The target is a toxin from Actinomycetes, possibly a single domain of it.

Target sequence: MTEPYAIAWTPTAKRALTRLPEKVATAAGEFIYGPLAENPHRVGKALRFELEGLHSARRGDYRVIYRLSDVVTVTAIEHRADVYR

Starting nanobody, numbered sequentially rather than by an antibody scheme: QVQLVESGGGLVQPGGSLRLSCAASGFFFRTYAMNWVRQPPGKGLEWVSAITSAELDTYYADSVEGRFTIIRDNDKKMVYLQMTSLKTEDTAVYYCARVRIAFLPKRIDRIKPEGQGTQVTVSS

Modelled complex:
Amino acid sequence: MTEPYAIAWTPTAKRALTRLPEKVATAAGEFIYGPLAENPHRVGKALRFELEGLHSARRGDYRVIYRLSDVVTVTAIEHRADVYR
Amino acid sequence: QVQLVESGGGLVQPGGSLRLSCAASGFFFRTYAMNWVRQPPGKGLEWVSAITSAELDTYYADSVEGRFTIIRDNDKKMVYLQMTSLKTEDTAVYYCARVRIAFLPKRIDRIKPEGQGTQVTVSS
């Protein structure tokens, strides 16, 4: 059994998570520390062009942007309610 | 099986120092933020401190900031609480506890101690 990736957070990603409704933030945390940490290559897709080096994983109304090295670094969380009114 | 074993408590005079330890096993330690919480005599749980897994960012309750230092060792799967300038109000059973996200506003009722705790008694 392989150990899941450790999760790091940029300040921007921390702020994004704290702005979400509690239920959404909790669900995002469970996804990030569960499926994403267990298999970040499969759960998300590598981004291209100016976003090269980043990955995106979508879950319902939000997506997690992360950098993948020996650690998963969450750099942004995008949620429909935060983007549009 | 998840185990958190607290140790290092004892009787100490006001102004004294104490270092608590928490040994973790049975889960992927590096995927959890770790907390210290405490239960004073006849009262409910109080959150004391937290430390994140990768960035090692630390957070403290106002009542202990500047006096307590949380430390973790991911290789040894240990969490420590270095306590200084102890006050009688610090008398409590201390527990370590794991959570996924340390920096979210979490309600204390969602943090569940999993060990027996270690007694700290501060008295003259």

All structures and outcomes here are computed predictions, not measurements.

## Aspartate 57 to glycine

Is the binder mutant D57→G predicted to outperform the template, meaning the best design so far and for now the starting nanobody?

Result: No, it is predicted to underperform, so D57 stays. This CDR2 aspartate forms a salt bridge with target K14, and the glycine mutant cannot be placed reliably on the target. Added loop flexibility could be responsible, so this does not show that the charge itself is needed.

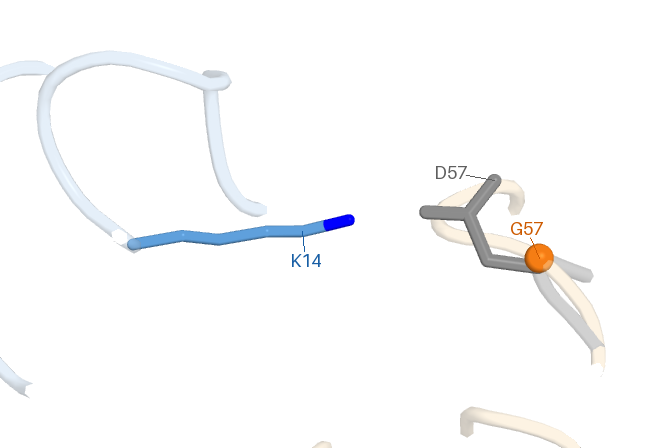
D57→G laid onto the template's pose, with the old side chain in gray, the new residue in orange and target K14 in blue. Here and below, any dashes link polar atoms that lie close in one sampled model; the discussion ignores those that don't recur across predictions.

## Phenylalanine 28 to tyrosine

Which is expected to bind more strongly, F28→Y or the template?

Result: Neither; they look equivalent, and F28 stays. In CDR1, F28 rests against target M1, E3 and P4. Tyrosine keeps E3 and P4 but loses M1, suggesting that neither that contact nor the added hydroxyl matters much.

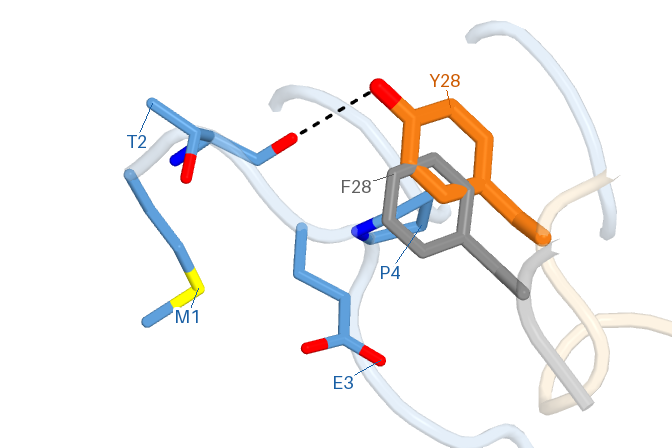
F28→Y beside target M1, T2, E3 and P4.

## Arginine 100 to histidine

What is the predicted effect of R100→H on binding?

Result: Negative, so the template keeps R100. This CDR3 arginine lies against Y33 on a target helix, while the mutant has no dependable modelled position. Histidine is shorter and mostly uncharged, and may be unable to reach across the tyrosine ring as arginine can.

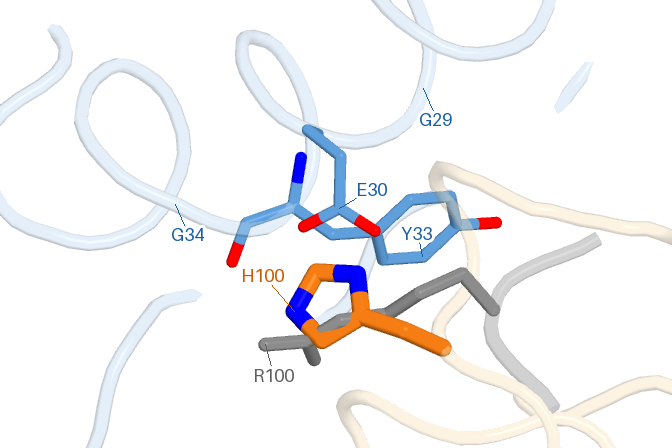
R100→H laid onto the template's pose, near target G29, E30, Y33 and G34.

## Glutamate 55 to alanine

How would E55→A change the interaction with the target?

Result: It is predicted to weaken it, and E55 stays. This CDR2 glutamate touches target A8 and hydrogen-bonds to the backbone of target W9, both in a strand. The mutant's placement is uncertain, but a methyl side chain cannot hydrogen-bond, which may explain the loss.

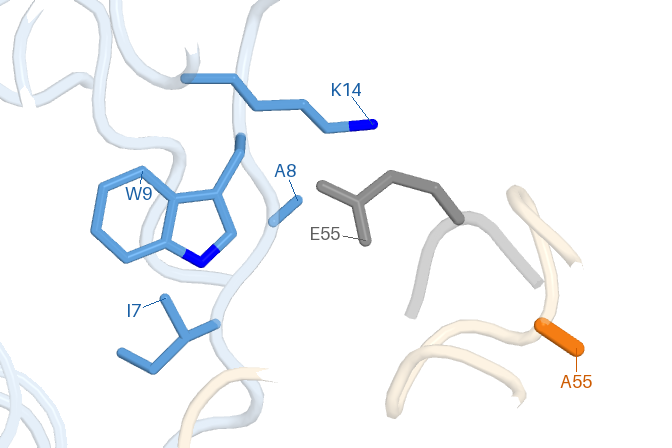
E55→A laid onto the template's pose, near target I7, A8, W9 and K14.

## Isoleucine 101 to valine

Does I101→V beat the template in predicted binding?

Result: No, they are on par, and I101 stays. From CDR3, isoleucine contacts target W9, L17, G29 and Y33. The smaller valine reaches only L17 and Y33, while binder R100 gains a hydrogen bond to the Y33 backbone. Either branched hydrophobic residue seems to suit this largely nonpolar patch.

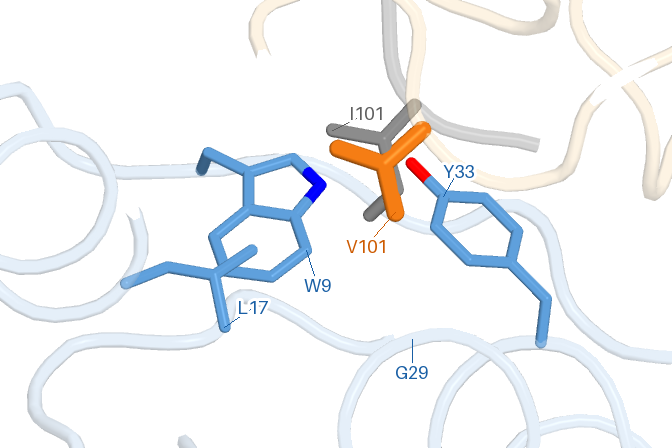
I101→V among target W9, L17, G29 and Y33.

## Phenylalanine 103 to tryptophan

Which ranks higher in modelled binding, F103→W or the template?

Result: The mutant appears stronger and becomes the template. F103 in CDR3 sits against target W9, K14, L17 and T18. Tryptophan gives up T18, keeps the others and adds a hydrogen bond to the K14 backbone. Target K14 also gains a salt bridge with binder E55 and a hydrogen bond with binder Y59. The larger ring with its NH donor may help both directly and by organizing the contacts around that lysine.

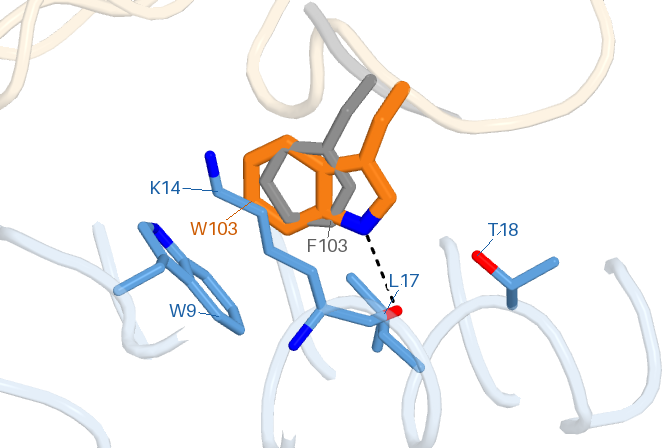
F103→W among target W9, K14, L17 and T18.

## Arginine 110 to asparagine

What is the computed effect of R110→N on binding?

Result: Neutral, so R110 stays. This CDR3 arginine forms a salt bridge with E22 on a target helix, which the short, uncharged asparagine only grazes. The bridge between binder E55 and target K14 also disappears. Neither seems essential here, perhaps because water competes well for these charges.

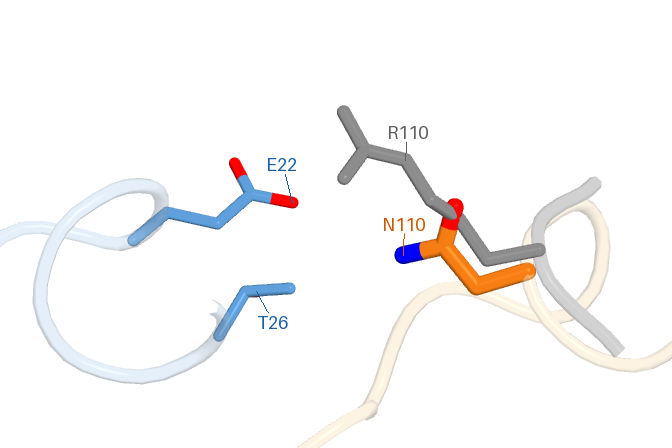
R110→N near target E22 and T26.

## Positions 28 and 31

How would F28→Y + T31→Q alter the modelled interaction?

Result: It likely would not change its strength, and neither CDR1 mutation is kept. Tyrosine covers target E3 and P4 just as phenylalanine does. Glutamine retains threonine's contact with P4 and adds a hydrogen bond to the backbone of target Y5. Binder R100 gains a backbone hydrogen bond to target Y33 but loses a salt bridge with target E30, so gains and losses may cancel.

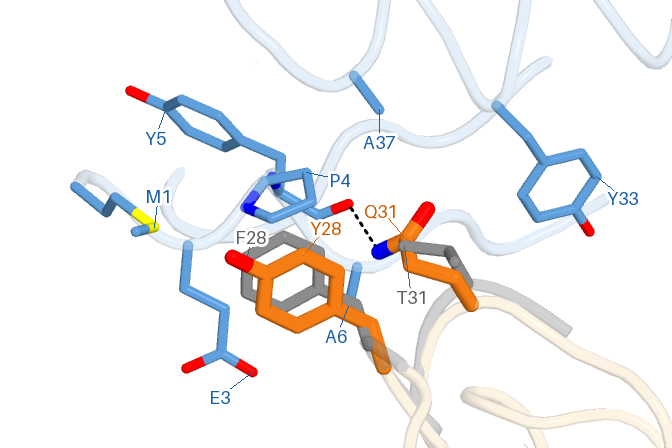
F28→Y + T31→Q with target residues including E3, P4, Y5 and Y33.

## Positions 55 and 59

Is E55→Y + Y59→E expected to bind better than the template?

Result: No, it is predicted to do far worse, and the template stands. Binder E55 and Y59, in and beside CDR2, hold target K14 by a salt bridge and a hydrogen bond respectively. Swapping them gives no trustworthy model of the complex. Net charge is unchanged, so the placement of acid and ring probably matters, though neither mutation can be blamed alone.

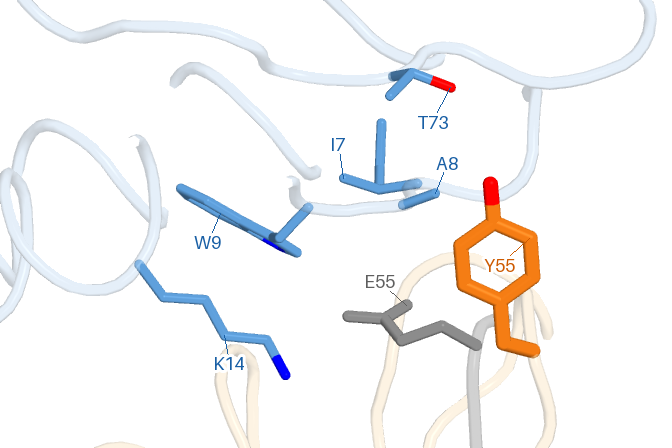
E55→Y near target I7, A8, W9, K14 and T73.

## Positions 103 and 110

Between W103→Y + R110→Y and the template, which is the stronger predicted binder?

Result: The template, by a wide margin, so both mutations are dropped. Binder W103 contacts target W9, K14 and L17 and bonds to the K14 backbone, while binder R110 pairs with target E22. The mutant cannot be positioned with confidence. Since position 110 tolerates asparagine, suspicion falls on losing tryptophan, but a bulky tyrosine at 110 could also do harm.

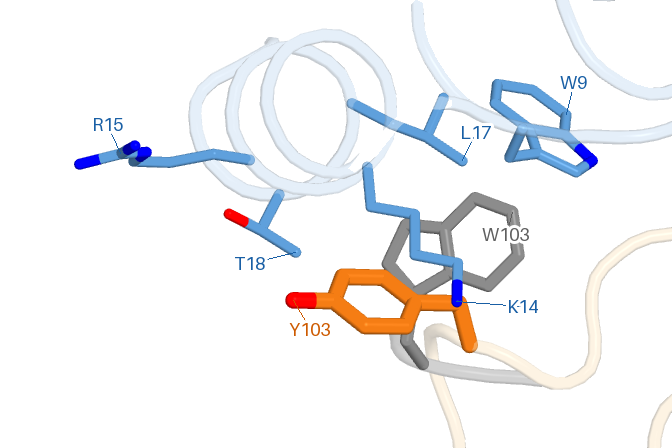
W103→Y among target W9, K14, R15, L17 and T18.

## Arginine 30 to lysine

What effect is R30→K expected to have on binding?

Result: Neutral, and R30 stays. This CDR1 arginine only brushes target E3, whereas lysine lies against it and forms a salt bridge. E3 sits in a loop near the target's N-terminus, where mobility may make an ion pair worth little.

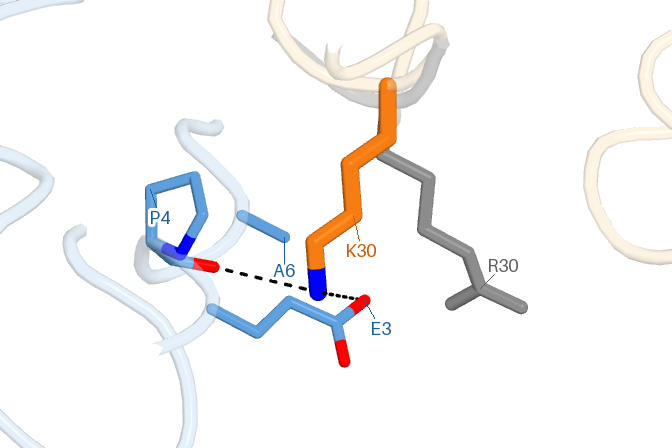
R30→K beside target E3, P4 and A6.

## Positions 31 and 110

What would T31→Q + R110→K do to the interaction?

Result: It is predicted to strengthen it, and both mutations enter the template. Glutamine keeps the contact with target P4 and, being longer than threonine, hydrogen-bonds to the backbone of target Y5. Lysine preserves the salt bridge with target E22. Binder R100 again trades its bridge to target E30 for a backbone hydrogen bond to target Y33. Q31 makes the same contacts without benefit alongside Y28, and K110 is untested alone, so the credit belongs to the pair.

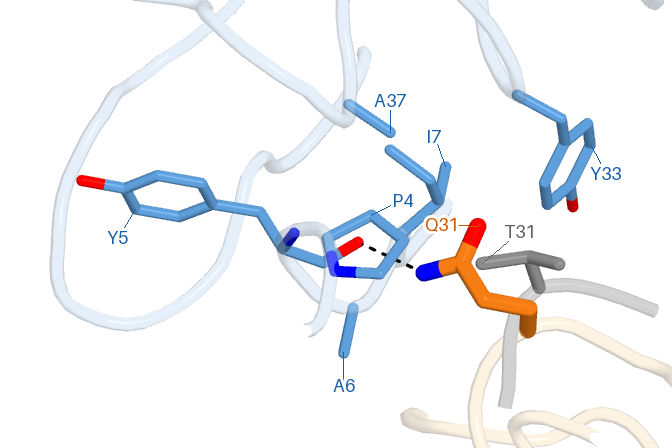
T31→Q with target residues including P4, Y5, A6 and Y33.

## Alanine 54 to valine

Does A54→V outperform the template in computed binding?

Result: Yes, it does, and it becomes the template. Alanine in CDR2 touches only target A8, while valine spans A6, I7 and A8, where a loop runs into a strand. Binder R30 also settles against target A6. Valine's extra methyl groups plausibly fill space that alanine leaves empty.

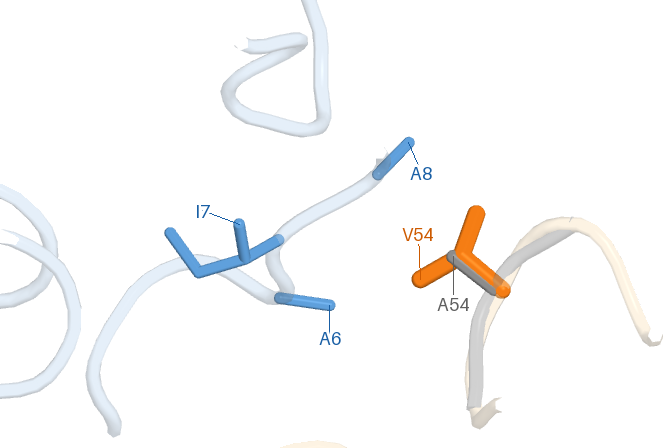
A54→V against target A6, I7 and A8.

## Aspartate 57 to glutamine

Which is predicted to hold the target more tightly, D57→Q or the template?

Result: Neither; they look alike, and D57 stays. The salt bridge with target K14 dwindles to a glancing contact. With binder E55, Y59 and W103 also engaging that lysine in this template, the charge at 57 may be dispensable. The earlier loss with glycine could reflect flexibility or the different template.

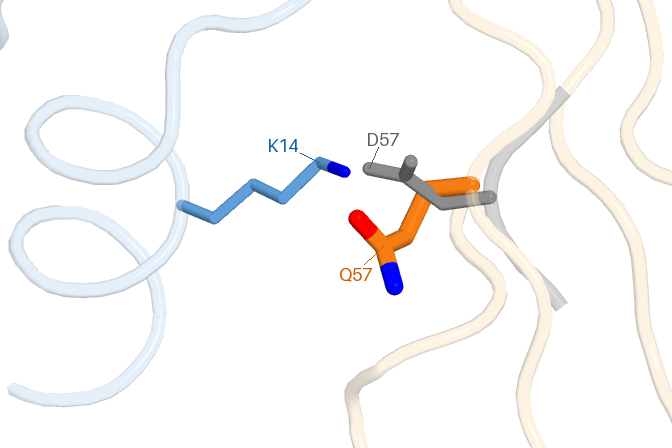
D57→Q beside target K14.

## Glutamate 55 to serine

What is the modelled effect of E55→S on binding?

Result: Negative, so E55 stays. Glutamate both hydrogen-bonds to the backbone of target W9 and forms a salt bridge with target K14. Serine makes neither bond and scarcely reaches target A8 and W9. Together with the alanine mutant, this suggests that the position needs glutamate's reach and carboxylate.

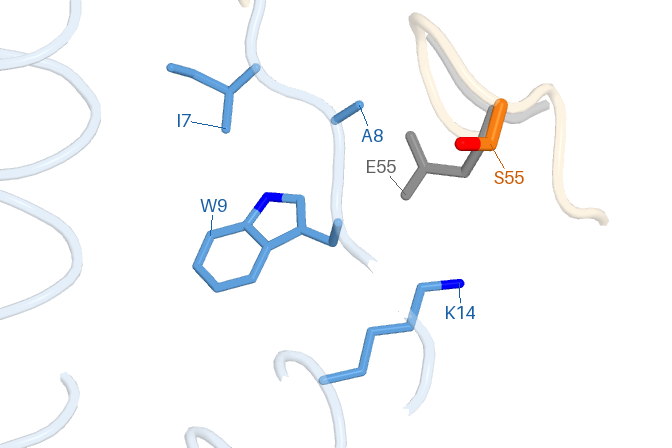
E55→S near target I7, A8, W9 and K14.

## Arginine 107 to tyrosine

How would R107→Y affect the interaction with the target?

Result: It is expected to strengthen it, and Y107 joins the template. The residue's own contacts do not explain this: arginine only skims target E22, and tyrosine only skims target T26. Elsewhere in CDR3, I101 gains contact with target Y33, and K106 leans on target E22 and hydrogen-bonds to target T26. The benefit may be indirect, through the way the loop sits.

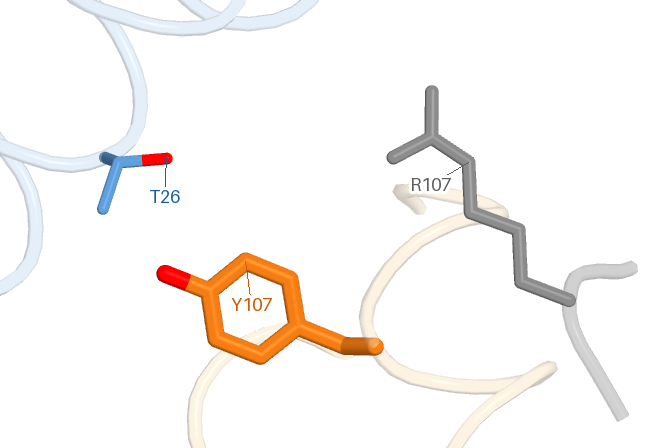
R107→Y near target T26, with the old binder laid onto the new pose.

## Tryptophan 103 to phenylalanine

Is W103→F predicted to bind better than the template?

Result: No, it underperforms, and W103 stays. Phenylalanine still contacts target W9, K14 and L17 and regains T18, but the hydrogen bond to the K14 backbone is gone. Binder K106 also loses a salt bridge with target E22. Tryptophan is thus preferred in two different templates, which supports a role for its larger ring and NH.

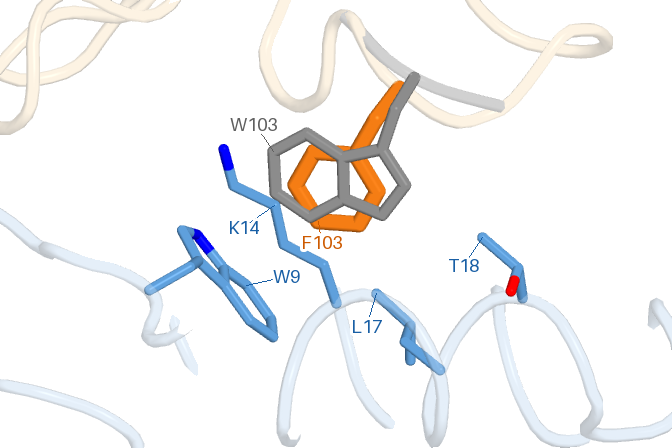
W103→F among target W9, K14, L17 and T18.

## Phenylalanine 28 to tyrosine again

How does F28→Y rank against the current template in predicted binding?

Result: They look equivalent, and F28 stays. Both rings rest on target E3 and P4, so the hydroxyl again seems to make little difference.

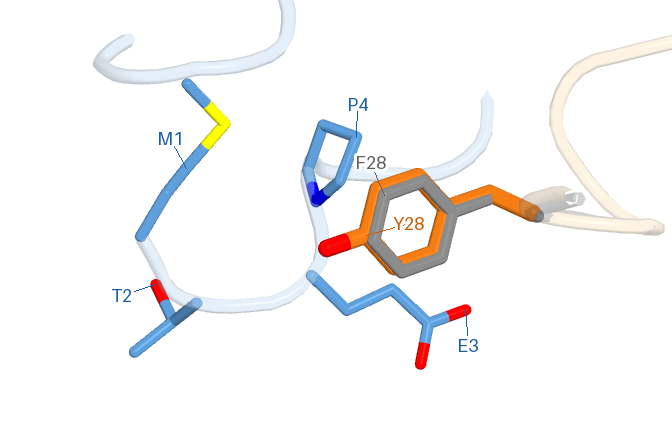
F28→Y next to target M1, T2, E3 and P4.

## What does this target want from a binder?

The best design carries T31→Q + A54→V + F103→W + R107→Y + R110→K. It ranks far above the start in predicted binding, and its interface is modelled with confidence.

Final sequence: QVQLVESGGGLVQPGGSLRLSCAASGFFFRQYAMNWVRQPPGKGLEWVSAITSVELDTYYADSVEGRFTIIRDNDKKMVYLQMTSLKTEDTAVYYCARVRIAWLPKYIDKIKPEGQGTQVTVSS

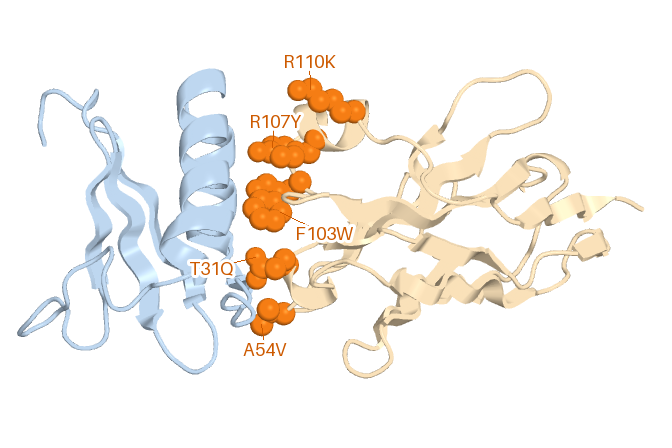
The whole final complex, with the target in pale blue, the binder in pale orange and the side chains that differ from the start as orange spheres.

The predictions favor a hydrophobic CDR3 against the target's helices. Tryptophan at 103 covers target W9, K14 and L17 and bonds to the K14 backbone. Isoleucine or valine at 101 meets target L17 and Y33, and L104 meets target L17 and T18. Around them, R100 lies on target Y33 and K106 engages target E22 and T26, with tyrosine preferred over arginine at 107.

In CDR2, they favor valine at 54 against target A6, I7, A8 and V71, and glutamate at 55 to link the target's W9 backbone with its K14, supported by binder D57 and Y59. In CDR1, phenylalanine or tyrosine serves at 28, and glutamine at 31 reaches the target's Y5 backbone, with a gain seen only alongside lysine at 110.

The predictions disfavor short side chains at 55, glycine at 57, histidine at 100 and phenylalanine at 103, and strongly disfavor E55→Y + Y59→E and W103→Y + R110→Y. A salt bridge alone is a poor guide: adding one at binder position 30, or removing one with an amide at 57 or 110, leaves predicted binding about the same.